Interviewer: How does a nanobody grip a helical surface where greasy valines sit among charged and polar side chains? That is the problem posed by the ATP-cone domain of the transcriptional repressor NrdR from Opitutus terrae.

The target sequence is: IVVIKRDGRREEFSRDKLLHAVRAACHKRPVDVEQITMLIEDVIDMLEAHYDSEIPSAAIGDAVMQRLRSMDQVAYVRFASVYKEFRDVSE

The starting nanobody is: QVQLVESGGGLVQPGGSLRLSCAASGFTFESPDIVYLGWFRQAPGQGLEAVAAINGYSGSTYYADSVKGRFTISRDNSKNTLYLQMNSLRAEDTAVYYCAAEELIDAYLKEYELYWGQGTLVTVSS

Folding the sequences together gives this model.
């Protein structure tokens, strides 16, 4: 499974990178490790159901933001601000 | 010392308008370390909801679906003040509104500092 970055670069999908990004978004938030783990597995399951071999990096970010929104609103705004700022400012 | 002070809350009839202000001190909105400036709200007995935010770097805005088209977030960097214009207010908008700012403290450790105001009450009732 390959991630297509906004600049066209290709990168192997990394569960550990996704986990690190979500943990950082939840820093000092009342969200336990089990909630983070389940969010990651749900995101991976959704992406695998909708994409074959190539996944746009924007799709990963959007999937995470949708689930963070239900879990912790501050973590959601933090993630959206950091992620969208560095990947797509038009959204 | 960072401080955020909200003002402009009060009692308003459904369909009315209010403008909230948030004066900041101890940092400037133009600092490159500001991740976002935003408004959150909490109704009695409810969880915290993100209402609107401005990305600190790009200036792009976010709005909750429940307020999109009715609320407008803005800032005046010369006055170091964040605003929330609330139009077409509904009973469901009744809440304590909090101004918030988040600052990147350490890029290597991905450490953030979240600053809150004390809140201003908005009551939408006949």
């Amino acid at each position: 499974i390959v991630v297509i970055k906004r600049d066209g670069r290709r990168e192997e999908f990394s569960r550990d990178k996704l986990l690190h990004a979500v943990r950082a978004a939840c820093h000092k938030r009342p969200v336990d490790v089990e909630q983070i783990t389940m969010l990651i597995e749900d995101v991976i399951d959704m992406l695998e159901a909708h994409y074959d071999s190539e996944i746009p990096s924007a799709a990963i970010g959007d999937a995470v933001m949708q689930r963070l929104r239900s879990m912790d609103q501050v973590a959601y705004v933090r993630f959206a601000s950091v992620y969208k700022e560095f990947r797509d400012v038009s959204e | 010392q960072v401080q955020l002070v909200e003002s402009g809350g009060g009692l308003v009839q459904p369909g009315g308008s209010l403008r909230l202000s948030c004066a900041a001190s101890g940092f400037t909105f133009e600092s490159p370390d500001i991740v976002y400036l935003g408004w959150f709200r909490q109704a009695p007995g409810q969880g915290l909801e993100a209402v609107a935010a401005i990305n600190g770097y790009s200036g792009s805005t976010y709005y909750a679906d429940s307020v999109k088209g009715r609320f407008t977030i803005s800032r005046d960097n010369s006055k170091n003040t964040l605003y929330l214009q609330m139009n077409s207010l509904r009973a469901e908008d009744t809440a304590v509104y909090y101004c918030a700012a988040e600052e990147l403290i350490d890029a290597y450790l991905k450490e953030y500092e979240l600053y809150w105001g004390q809140g201003t009450l908005v009551t939408v009732s006949s």

Designer: Every structure here is computed, and every verdict on binding comes from a predicted interface rather than a measurement. Numbering runs sequentially along each chain, with no antibody scheme. Each step is compared with the template, the best design so far.

Interviewer: We begin with Y36->F + L114->D. In CDR1, Y36 rests on the target's V77, R78 and S81, while L114 in CDR3 grazes its R29 and V74.

Designer: The variant is expected to be a much weaker binder, so the start remains the template. No reliable pose emerges, and this step cannot separate the two mutations.

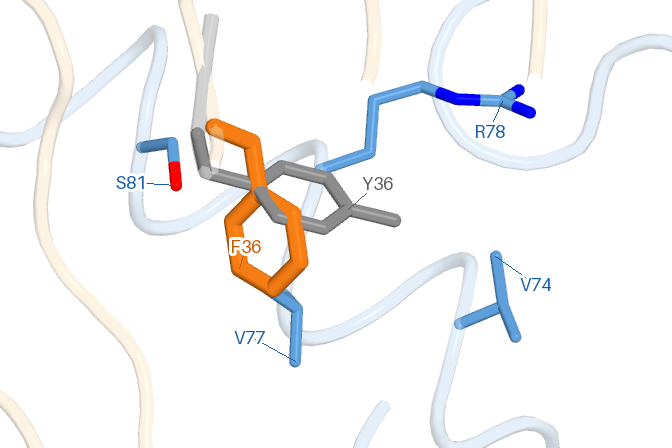
Y36->F overlaid on the earlier pose near target V77, R78 and S81, with the old side chain gray, the new one orange and target residues blue. Only one of the repeated predictions is pictured each time, with dashes for its possible hydrogen bonds; the discussion ignores those that don't recur across predictions.

Interviewer: What about E102->D? This CDR3 glutamate lies against target R78 and forms a salt bridge with it.

Designer: That is predicted to improve binding greatly, and it becomes the template. D102 keeps the salt bridge without the packing, and binder Y112 gains contact with target H27. The shorter acid may let the loop settle more comfortably.

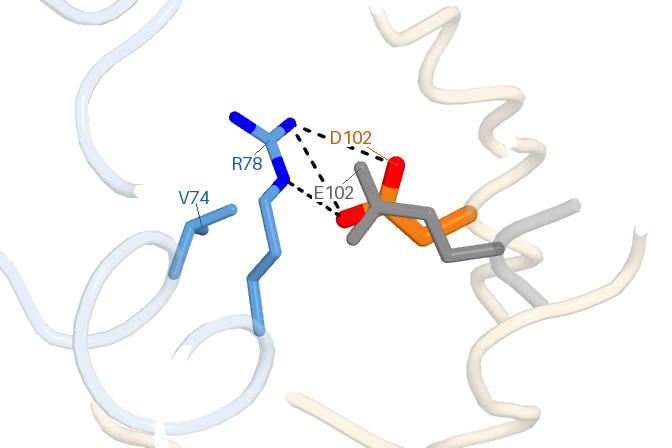
E102->D beside target V74 and R78.

Interviewer: In CDR2, Y62 leans on target Y76. What does Y62->K do?

Designer: It is predicted to impair binding severely and is dropped. The pose becomes uncertain; presumably a flexible, charged chain cannot replace an aromatic face against Y76.

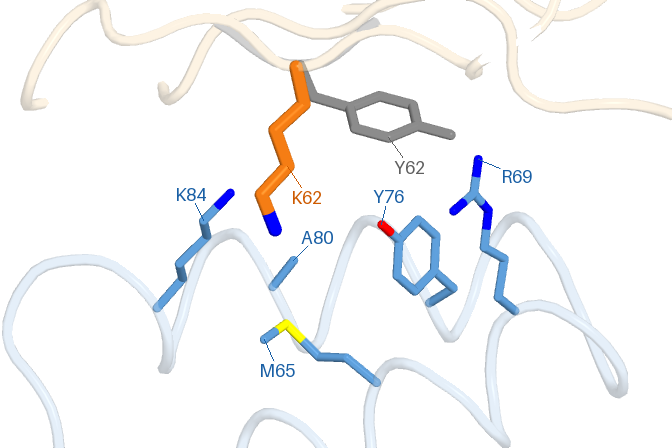
Y62->K overlaid on the earlier pose near target R69, Y76 and A80.

Interviewer: And Y36->I, replacing the ring over target V77, R78 and S81?

Designer: A far weaker binder is expected, so Y36 stays. There is no dependable pose. Isoleucine is hydrophobic, but its branched shape probably cannot cover the helix as a flat ring does.

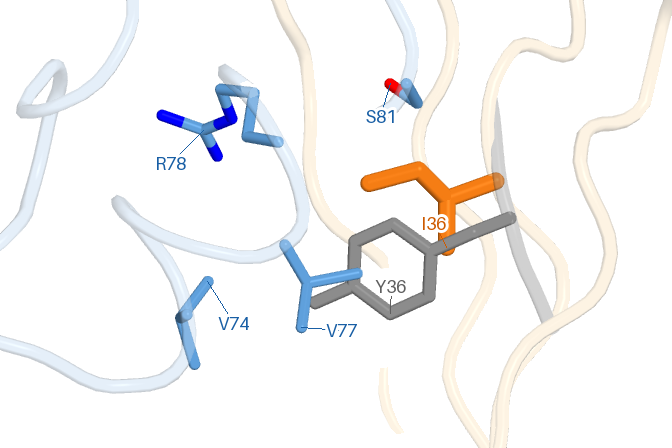
Y36->I with target V74, V77, R78 and S81.

Interviewer: Binder L114 sits against target V74 in this template. How does L114->R fare?

Designer: It is predicted to impair binding sharply, and leucine is retained. Without a trustworthy pose I can only infer that a charged group suits this nonpolar contact poorly.

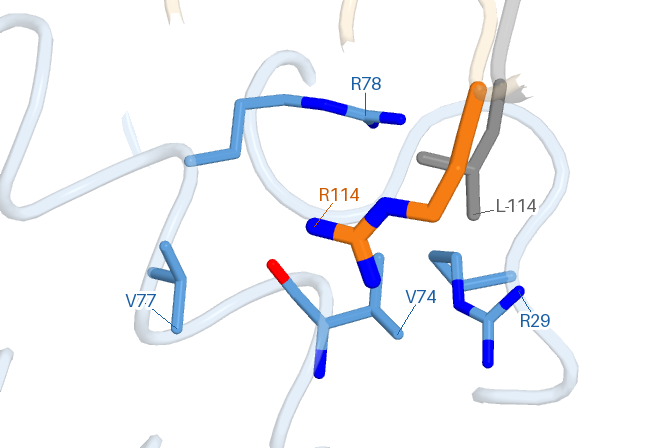
L114->R overlaid on the earlier pose near target R29, V74 and R78.

Interviewer: Y36->D puts an acid where the tyrosine meets target V77, R78 and S81. What follows?

Designer: We expect a much weaker binder and keep the template. No convincing complex forms in the prediction. Any attraction to R78 apparently fails to repay the loss of the ring's packing.

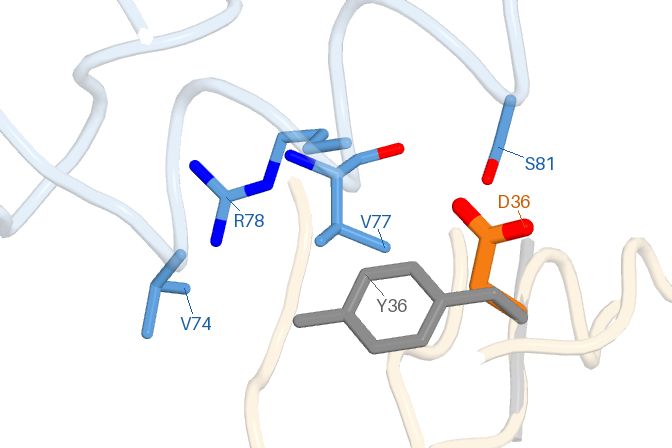
Y36->D overlaid on the earlier pose beside target V77, R78 and S81.

Interviewer: L109->K changes a CDR3 residue with no consistent target contact. What happens?

Designer: This one is expected to be a stronger binder, and K109 joins the template. The lysine has no consistent partner either, so the contacts do not explain the gain.

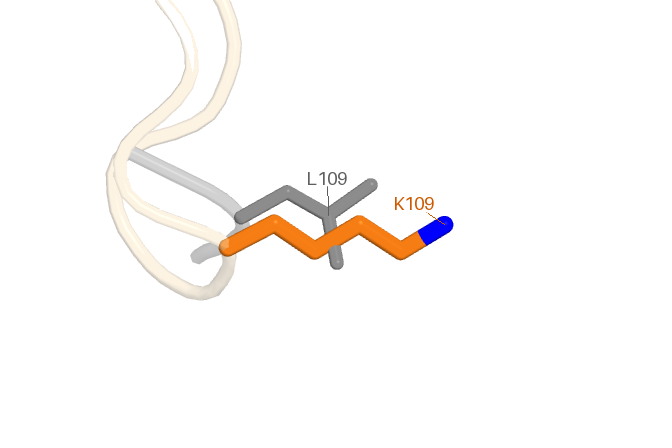
L109->K, with no target residue close enough to draw.

Interviewer: Binder D102 makes the salt bridge to target R78. What about D102->Y?

Designer: The mutation is predicted to impair binding heavily, so aspartate stays. The binder's placement is unresolved. Tyrosine removes the charge and adds bulk, both probably unwelcome where a short acid outranks a longer one.

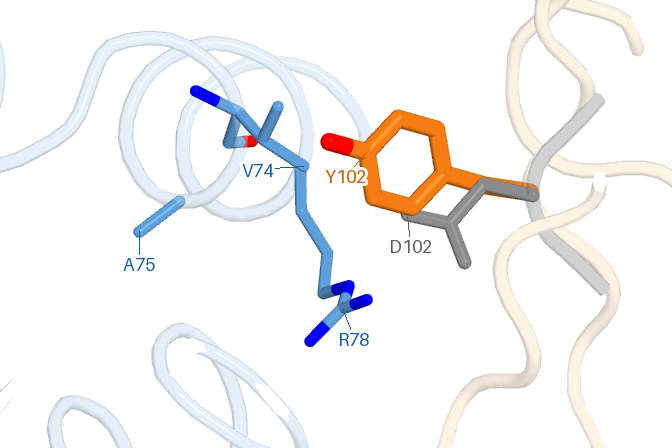
D102->Y overlaid on the earlier pose near target V74, A75 and R78.

Interviewer: How about Y62->W, at the ring touching target Y76?

Designer: Predicted binding is about the same, and the template keeps tyrosine. W62 packs against target Y76 and F86 and hydrogen-bonds to Y76, while binder N55 loses its packing on target S81. Gains and losses may cancel, and either aromatic seems to serve.

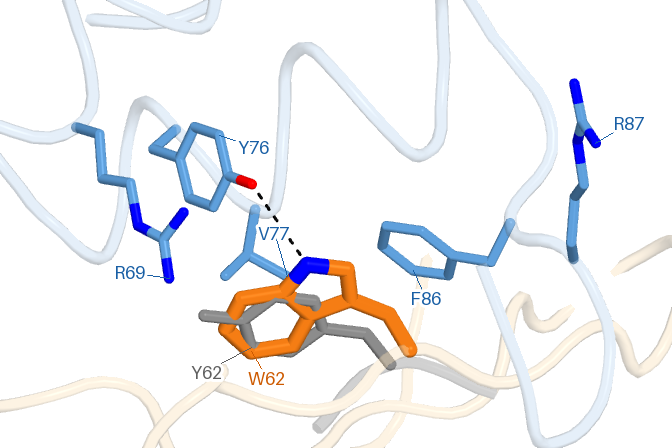
Y62->W among target R69, Y76, V77 and F86.

Interviewer: Consider Y112->Q in CDR3. The tyrosine contacts target A24 and R78, with a backbone hydrogen bond to target H27.

Designer: That is expected to be a far weaker binder and is set aside. No clear pose is available, but glutamine likely lacks the broad surface needed to span A24 and R78.

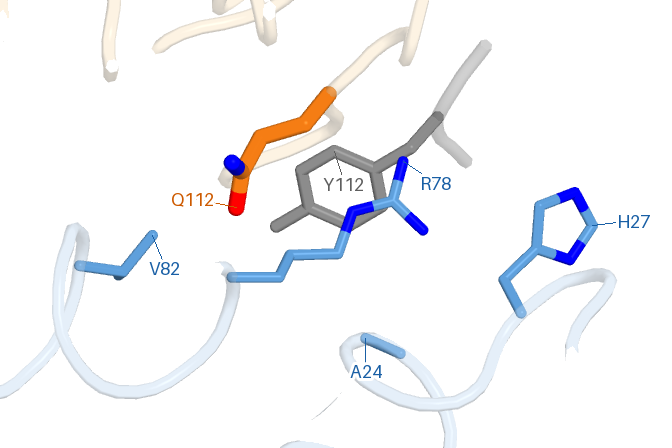
Y112->Q with target A24, H27, R78 and V82.

Interviewer: S31 in CDR1 has no lasting contact with the target. What does S31->D bring?

Designer: Expected binding is essentially unchanged, and so the template stands. The aspartate also finds no partner, which suggests it stays outside the interface.

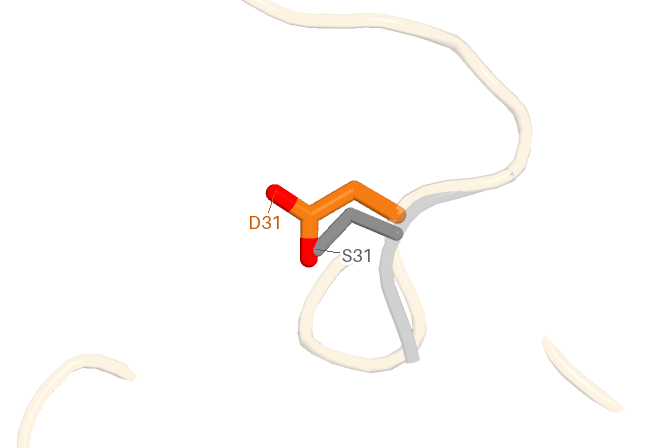
S31->D, with no target residue near enough to show.

Interviewer: And E111->N, where the CDR3 glutamate rests against target H27?

Designer: It is predicted to leave binding much as it is, and is not carried forward. N111 keeps the packing and adds a hydrogen bond to H27. That bond may merely replace one to water.

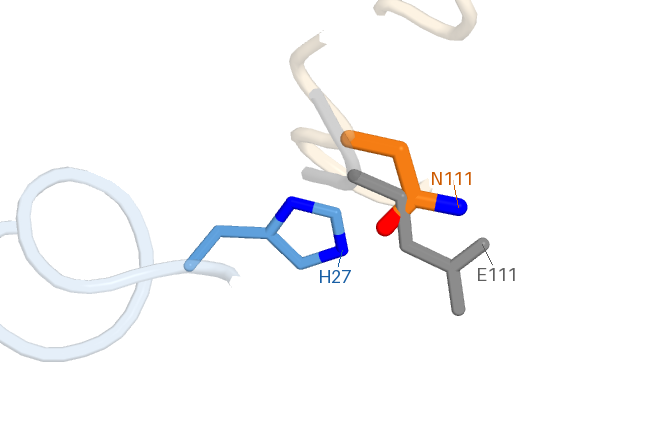
E111->N next to target H27.

Interviewer: What of Y36->V, at the tyrosine covering target V77, R78 and S81?

Designer: Valine is predicted to impair binding greatly, so it is discarded. It reaches only V77, although binder V35 gains a backbone hydrogen bond to target S81. The lost coverage probably outweighs that bond.

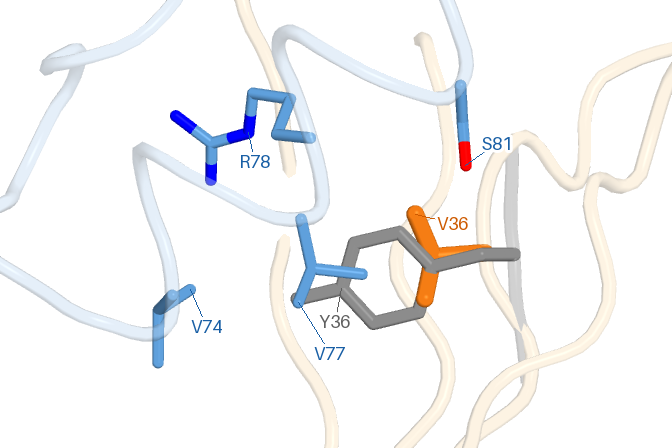
Y36->V facing target V74, V77, R78 and S81.

Interviewer: Now T28->S + Y36->F, both in CDR1. T28 has no regular target contact, and Y36 still lies across target V77, R78 and S81.

Designer: The pair is expected to make a stronger binder, and both enter the template. S28 finds no steady partner, and F36 holds V77 and R78. Binder V35 gains packing on target R78, as does binder F40 on target Q73. Neither mutation can take sole credit, but the hydroxyl looks dispensable. That points to L114->D as the likelier trouble in the first step, though the template differs.

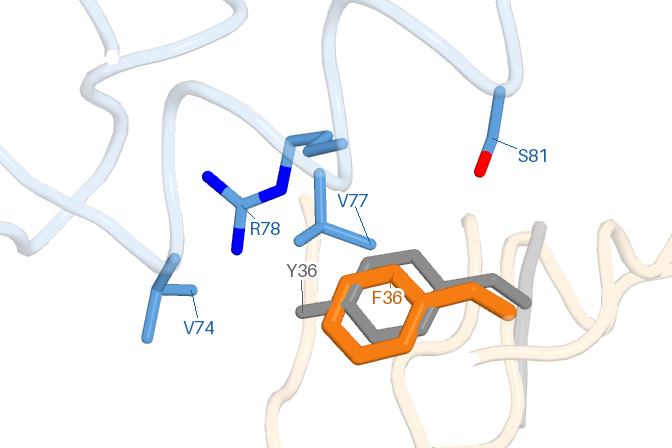
Y36->F against target V74, V77, R78 and S81.

Interviewer: Take S60->F + E113->R. S60 in CDR2 just brushes target E85, and E113 in CDR3 skims target K28.

Designer: No real change in binding is predicted, and neither is adopted. Neither new side chain keeps a target contact, so both positions appear peripheral.

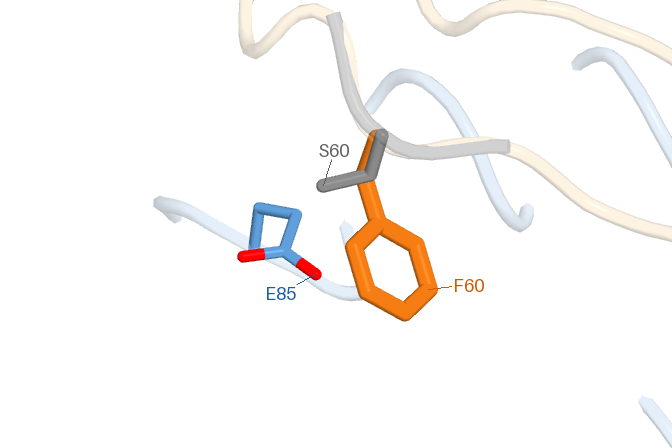
S60->F near target E85.

Interviewer: And F36->I + L114->S? F36 lies on target V77 and R78, and L114 on target V74.

Designer: This variant is expected to be a much weaker binder, leaving the template in place. It has no credible pose. Isoleucine at 36 already fares poorly alone, so the serine's share is unknown.

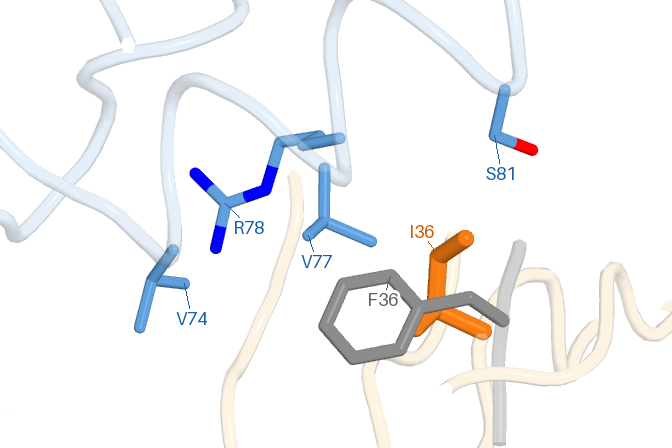
F36->I with target V74, V77, R78 and S81.

Interviewer: Which design ranks highest overall?

Designer: The one carrying T28->S + Y36->F + E102->D + L109->K. Its interface is confidently modelled, and it is expected to be a far stronger binder than the start.

Its sequence is: QVQLVESGGGLVQPGGSLRLSCAASGFSFESPDIVFLGWFRQAPGQGLEAVAAINGYSGSTYYADSVKGRFTISRDNSKNTLYLQMNSLRAEDTAVYYCAADELIDAYKKEYELYWGQGTLVTVSS

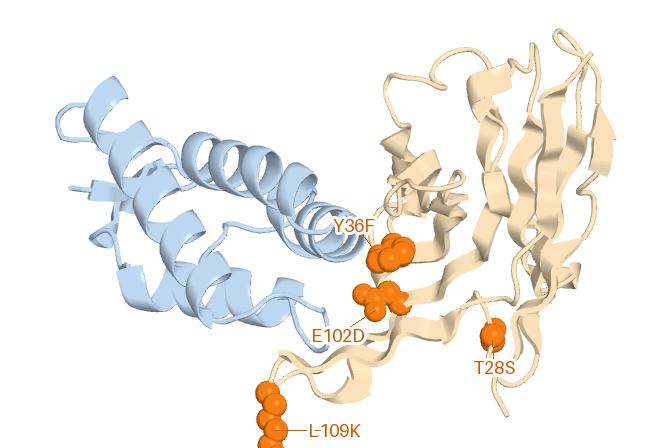
The whole final complex, with the target pale blue, the binder pale orange and side chains that differ from the start as orange spheres.

Interviewer: So what does this target want from a binder?

Designer: The predictions favor surrounding target R78 with rings and a short acid: phenylalanine or tyrosine at binder position 36, which also covers target V77, tyrosine at 112 and aspartate at 102. They favor tyrosine or tryptophan at 62 against target Y76, and leucine at 114 against target V74. The binder's framework residues F40 and W116 also touch V74, though no step varies them. Lysine is preferred to leucine at 109 for reasons the contacts leave open, while 31, 60, 111 and 113 tolerate the mutations tried.

The predictions disfavor trading the rings at 36, 62 or 112 for nonaromatic side chains, putting a charge at 114, or replacing the acid at 102 with a bulky neutral residue.